How does a small helical protein hold on to a surface where oily side chains lie scattered among serines and charges? The target here, the terminase small subunit, poses that problem along its helices. Covering nonpolar surface is generally favorable, but each polar group covered along with it gives up water and may need a new partner.

The target sequence: MSNKEREIAGLEHRIEAAKGAIAHAEDVRKLLGNKLFRDVILQKFCVEHCARYVQESGDPLLSAENRADALNMAQAAGHLRRWLDLAIRMGESEAGLLPSIQEELDTVRAEPEDDEE

The starting design, a minibinder of 63 residues: MKKLTLEELFEQYKENERREVRKAYDEAVREGVSKQERRRRVRAAKHRARDEHRKRFMENEKL

All structures are computed, and every change in binding is a prediction rather than a measurement. Each step makes one mutation in the parent, meaning the best binder so far.

## Step 1: R50Y

What happens when R50Y puts a tyrosine in place of an arginine on the binder's second helix?

Prediction: The variant comes out far behind. In the parent, R50 hydrogen-bonds to target S100, lies against I101 and forms a salt bridge with E104. The tyrosine variant cannot be placed reliably on the target, so the contacts do not reveal which loss matters.

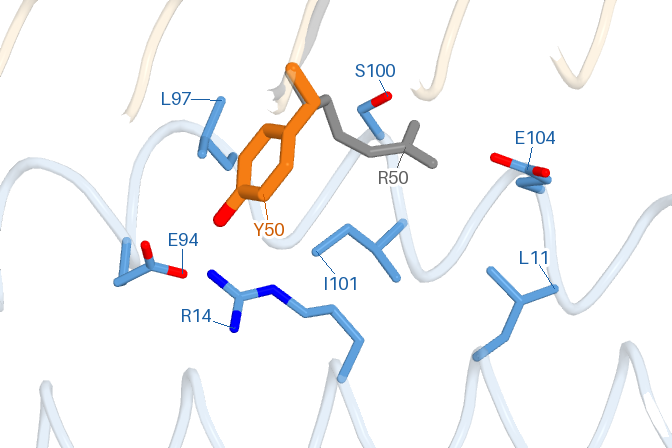
R50Y laid onto the parent's pose, with the old side chain gray, the new one orange, and target residues including S100, I101 and E104 blue. In every panel, a dashed line is a polar contact in that particular model; the text goes by what most predictions agree on, which may be fewer bonds.

## Step 2: F10M

On the first helix, what does F10M do by trading a ring for a flexible nonpolar chain?

Prediction: Binding is expected to stay about the same. F10 touches target S93 and G96, while methionine keeps only G96. Elsewhere, binder E17 gains a hydrogen bond to target S100, and binder R39 a salt bridge to target E111, which may offset the loss. The parent keeps F10.

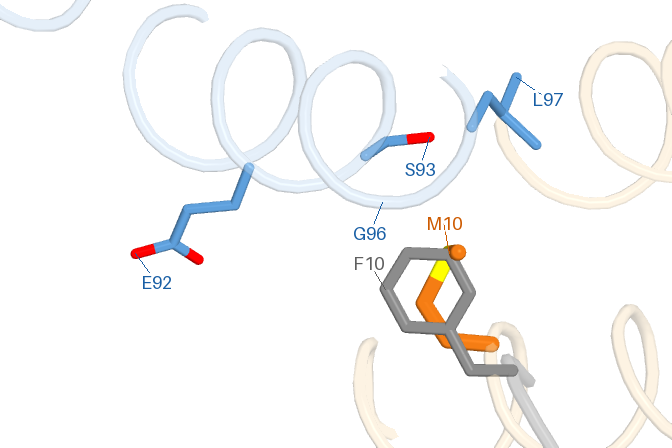
F10M beside target E92, S93, G96 and L97.

## Step 3: R43H

How does the second helix respond to R43H, which replaces a long cation with a compact ring?

Prediction: The variant comes out ahead. R43 lies against target E7, E104 and V108, with salt bridges to E7 and E111. Histidine gives up E7 but hydrogen-bonds to E104 and E111, nestling against both and against V108. Its ring may suit this spot by combining polar bonding with a close fit.

The neighbors adjust too. Binder R39 now rests on target E111 and P112, and binder K46 on target E104, while binder H47 and R50 lose their respective hydrogen bonds to target E104 and S100. R43H is carried forward in the new parent.

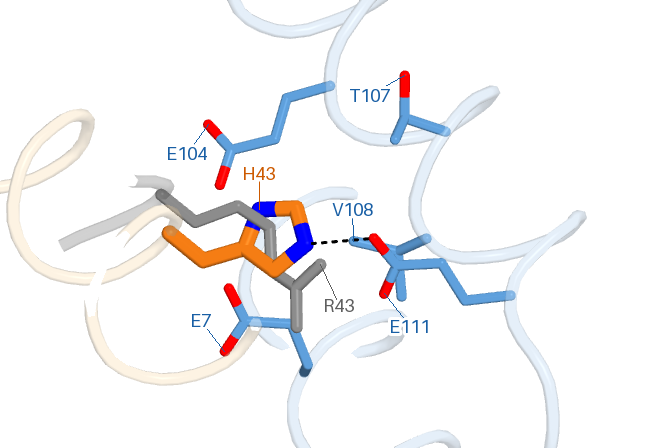
R43H among target E7, E104, T107, V108 and E111.

## Step 4: E61S

What follows when E61S puts a small, neutral residue near the end of the second helix?

Prediction: The computed effect is strongly negative. E61 lies along target L86 and R89 and forms a salt bridge with the arginine, which serine hardly reaches. Binder F10 also loses target S93, and binder R54 loses target L97. Both length and charge probably count at this position.

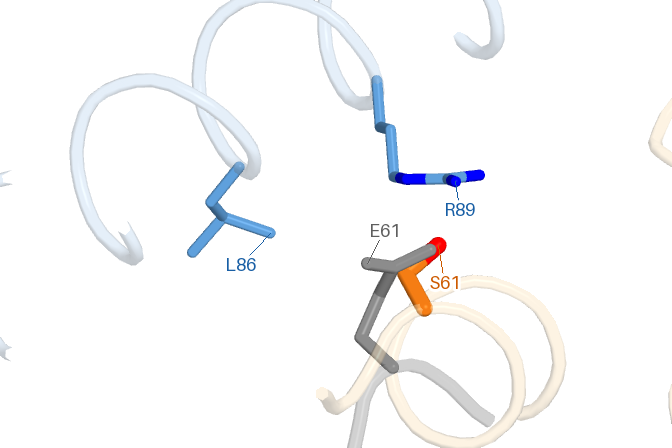
E61S with target L86 and R89.

## Step 5: F10N

What if F10N turns the first helix's phenylalanine into a small polar amide?

Prediction: Modelled binding weakens greatly. In the current parent, F10 covers target S93, G96 and L97. Asparagine keeps L97 and hydrogen-bonds to S93, backbone included, but the binder shifts. Among other changes, binder Y13 loses its hydrogen bond to target S100, and binder E17 approaches the like charge of target E104. Since methionine is tolerated, position 10 seems to prefer nonpolar bulk.

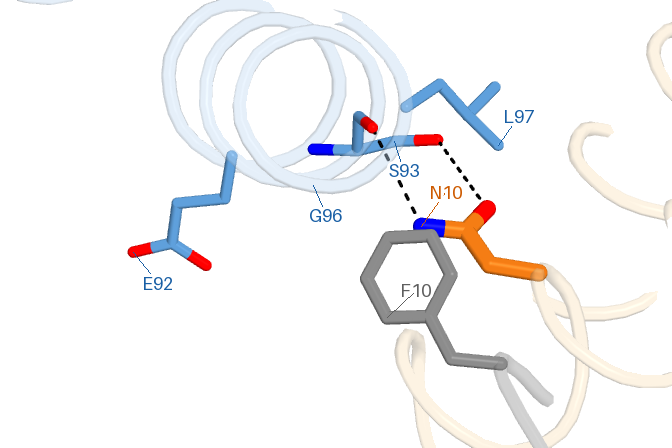
F10N next to target E92, S93, G96 and L97.

## Step 6: Q36H

Does Q36H, an amide exchanged for a ring early in the second helix, make a difference?

Prediction: The variant is about level with the parent. Q36 touches target D114, whereas histidine touches E116. Both belong to the target's acidic tail, where one contact may be as useful as another. Q36 stays.

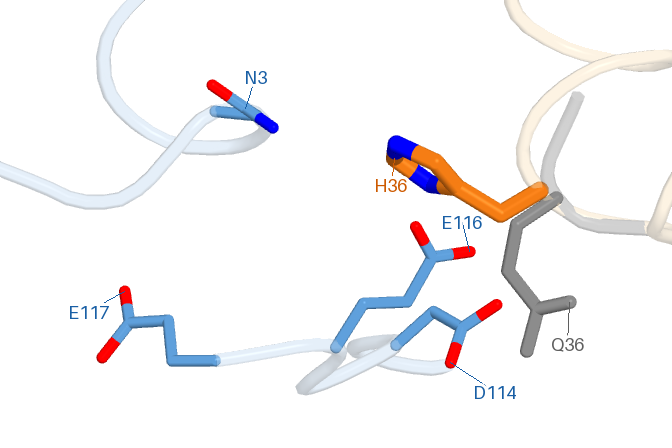
Q36H with target N3, D114, E116 and E117.

## Step 7: H53Q

What about the reverse exchange, H53Q, farther along the same helix?

Prediction: This variant falls far behind. H53 hydrogen-bonds to target S93 and leans on L97. Glutamine can also form hydrogen bonds, yet no dependable bound arrangement emerges. Perhaps a flexible amide cannot reproduce the fit of a flat ring.

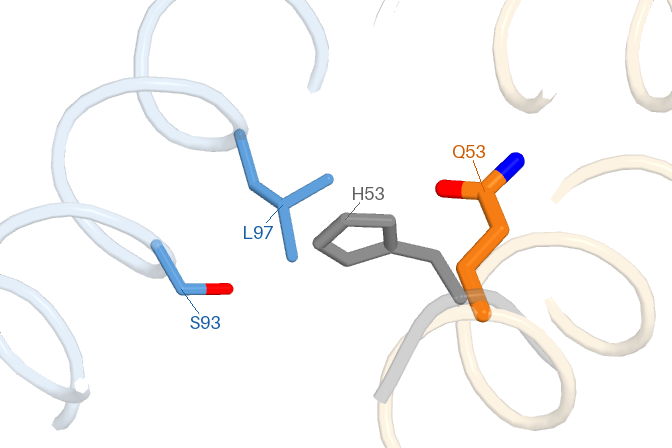
H53Q superimposed on the parent's pose, with target S93 and L97.

## Step 8: H53N

How does a shorter amide, H53N, fare in that place?

Prediction: The expected effect is strongly negative. Asparagine can sometimes mimic a histidine nitrogen, but the binder's placement is again uncertain, leaving no contacts to compare. Together, the amides suggest that polarity alone is not enough beside target S93 and L97.

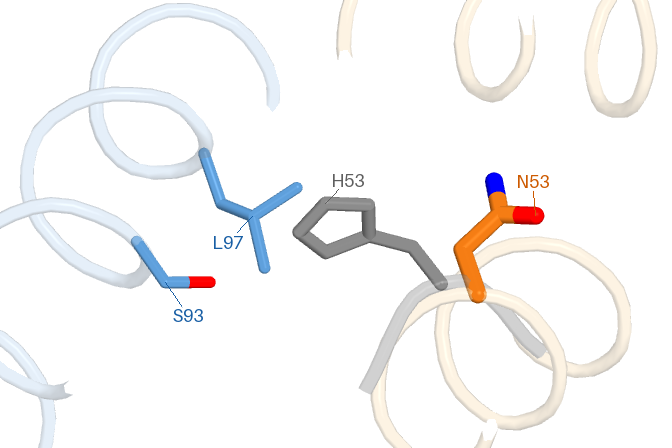
H53N laid onto the parent's pose near target S93 and L97.

## Step 9: Y13V

Back on the first helix, what comes of Y13V, which substitutes a short, branched side chain?

Prediction: Binding is expected to weaken sharply. In this parent, Y13 rests against target L97 and hydrogen-bonds to S100. Valine lacks both the reach and the hydroxyl, and it is a modest helix former. Any of these could contribute, but the variant yields no trustworthy complex to inspect.

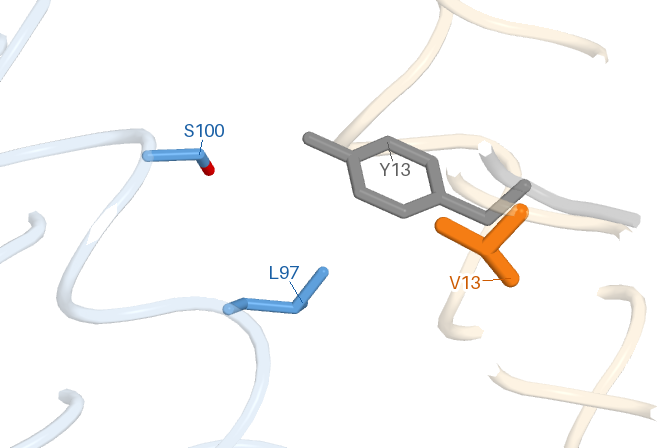
Y13V overlaid on the parent's pose, with target L97 and S100.

## Step 10: R39H

What does an arginine-to-histidine swap do as R39H, one turn before binder H43?

Prediction: The variant comes out behind. R39 reaches target E111 and P112, in the loop just past the helix. Histidine retains only E111, and binder H43 fits less closely against that glutamate. The shorter side chain apparently cannot span this stretch of loop.

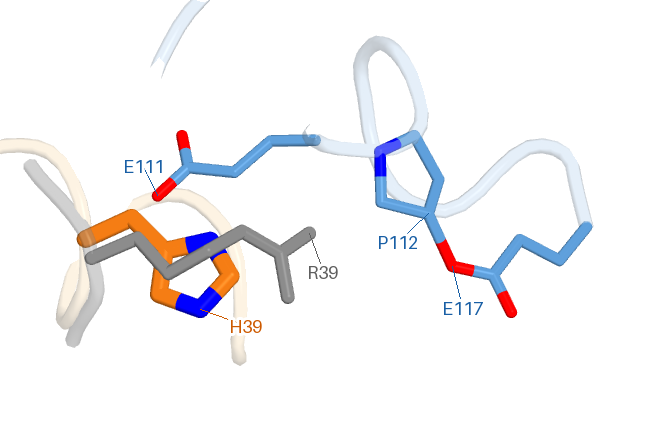
R39H near target E111, P112 and E117.

## Step 11: E61Y

How does the binder fare when E61Y exchanges an acid for a large polar aromatic?

Prediction: It lands far behind the parent. Tyrosine touches target R89 and hydrogen-bonds to it, but glutamate's salt bridge and its contact with target L86 are gone. As with serine, binder F10 loses target S93 and binder R54 loses target L97. Neutral residues both small and large fall short, which points to the negative charge.

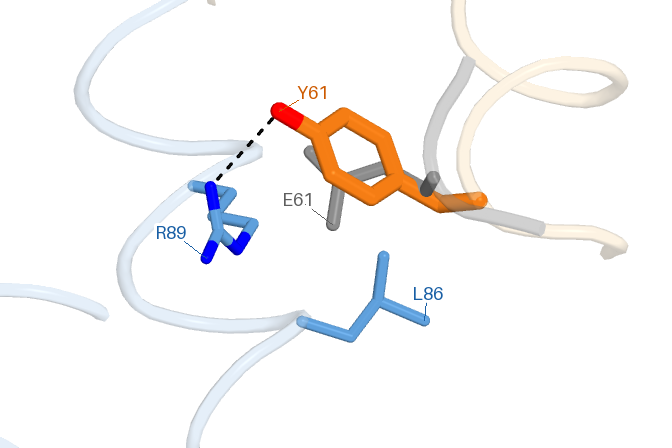
E61Y beside target L86 and R89.

## Step 12: H53F

What happens if H53F keeps a ring but removes its nitrogens?

Prediction: The modelled effect is negative. Phenylalanine sits against target S93 and L97 but cannot make histidine's hydrogen bond to the serine, and binder F57 loses target L86. The setback is smaller than with either amide, suggesting that ring shape supplies part of histidine's value and hydrogen bonding adds to it.

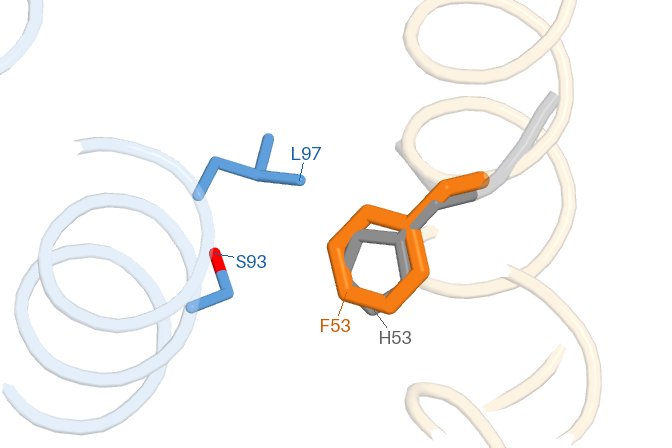
H53F with target S93 and L97.

## Step 13: R39K

How does lysine compare with arginine in R39K, where the positive charge is conserved?

Prediction: Computed binding weakens. Like histidine, lysine keeps target E111 and loses P112. Binder H43 also loses both its hydrogen bond and its close fit to target E111. Charge alone seems insufficient, and arginine's long reach and broad tip may help organize this corner.

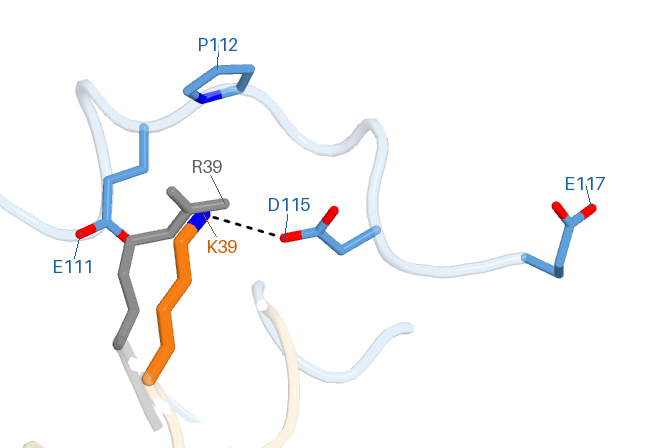
R39K among target E111, P112, D115 and E117.

## Step 14: F57V

Late in the second helix, what results when F57V makes a nonpolar residue smaller?

Prediction: The variant trails the parent. F57 spreads across target L86, R89, M90 and S93, while valine reaches only M90 and S93. New contacts elsewhere, including binder M58 with target M90, do not make up the difference. This patch probably calls for a broad side chain.

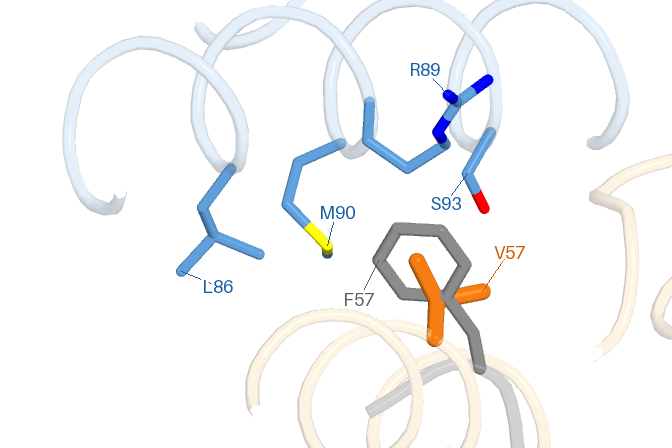
F57V facing target L86, R89, M90 and S93.

## Step 15: R50W

What does R50W do by placing the largest aromatic side chain on the second helix?

Prediction: Binding is expected to strengthen. In this parent, R50 touches target I101 and forms a salt bridge with E104. Tryptophan lies against target L11, R14, I101 and E104 and hydrogen-bonds to S100. Binder K46 takes up a salt bridge with target E104, although binder H43 sits less closely against target E111.

The indole plausibly helps by spanning neighboring target helices while offering a hydrogen-bond donor. Tyrosine's result cautions that not every aromatic will do, though that mutation is made in a parent lacking H43. R50W is carried forward.

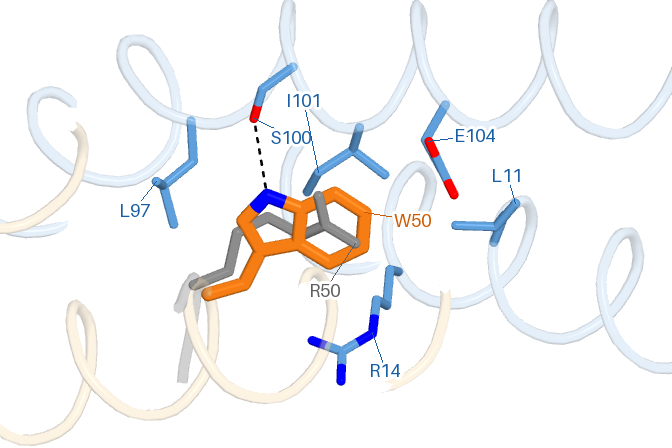
R50W among target L11, R14, L97, S100, I101 and E104.

## Step 16: L6Y

Near the start of the first helix, what is the effect of enlarging leucine with L6Y?

Prediction: The variant comes out far behind. L6 rests against target E92 and S93, and with tyrosine no reliable placement is found. The longer, rigid ring may not fit there, but there are no new contacts to confirm this. L6 stays.

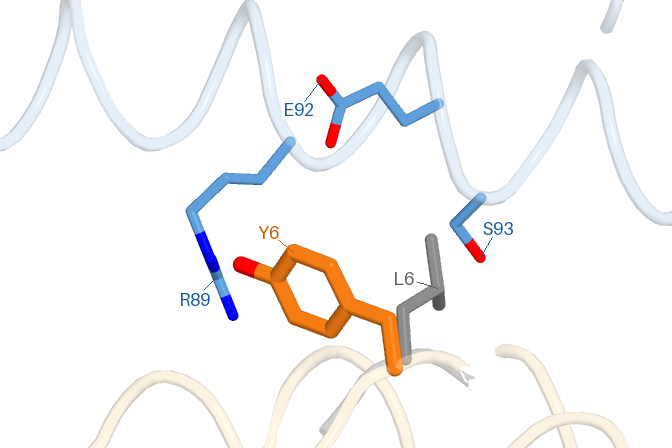
L6Y laid onto the parent's pose, with target R89, E92 and S93.

## What does this target want from a binder?

The best design carries R43H+R50W and comes out ahead of the start in the prediction, with a confidently modelled interface.

Its sequence: MKKLTLEELFEQYKENERREVRKAYDEAVREGVSKQERRRRVHAAKHRAWDEHRKRFMENEKL

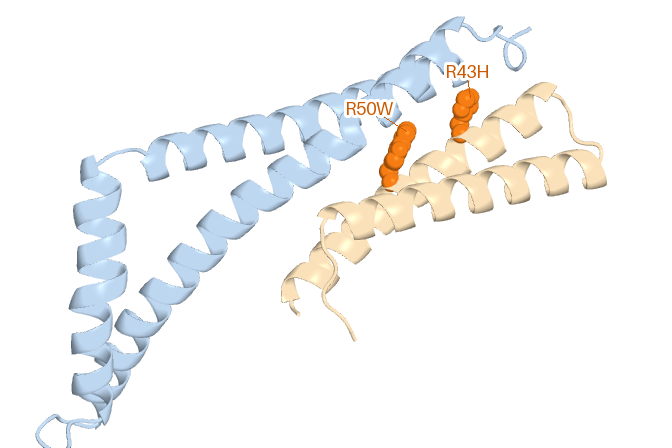
The whole final complex, with the target pale blue, the binder pale orange and the changed side chains, H43 and W50, as orange spheres.

Along the binder's second helix, the predictions favor rings that can also hydrogen-bond: histidine at 43 for target E104, V108 and E111, tryptophan at 50 for the surface from target L11 and R14 across to S100 and I101, and histidine at 53 for target S93 and L97. Flanking these, they favor arginine at 39 against target E111 and P112, a broad nonpolar ring at 57 over target L86 and M90, and glutamate at 61 paired with target R89.

On the first helix, they favor leucine at 6, nonpolar bulk such as phenylalanine or methionine at 10, and tyrosine at 13 to reach target L97 and S100. Binder position 36, by the target's acidic tail, accepts glutamine or histidine.

The predictions disfavor small amides at binder positions 10 and 53, valine at 13 or 57, tyrosine at 6 or 50, shorter replacements at 39, and loss of the charge at 61. Matching a residue's general class is often not enough here, since reach and shape appear to matter as much as polarity.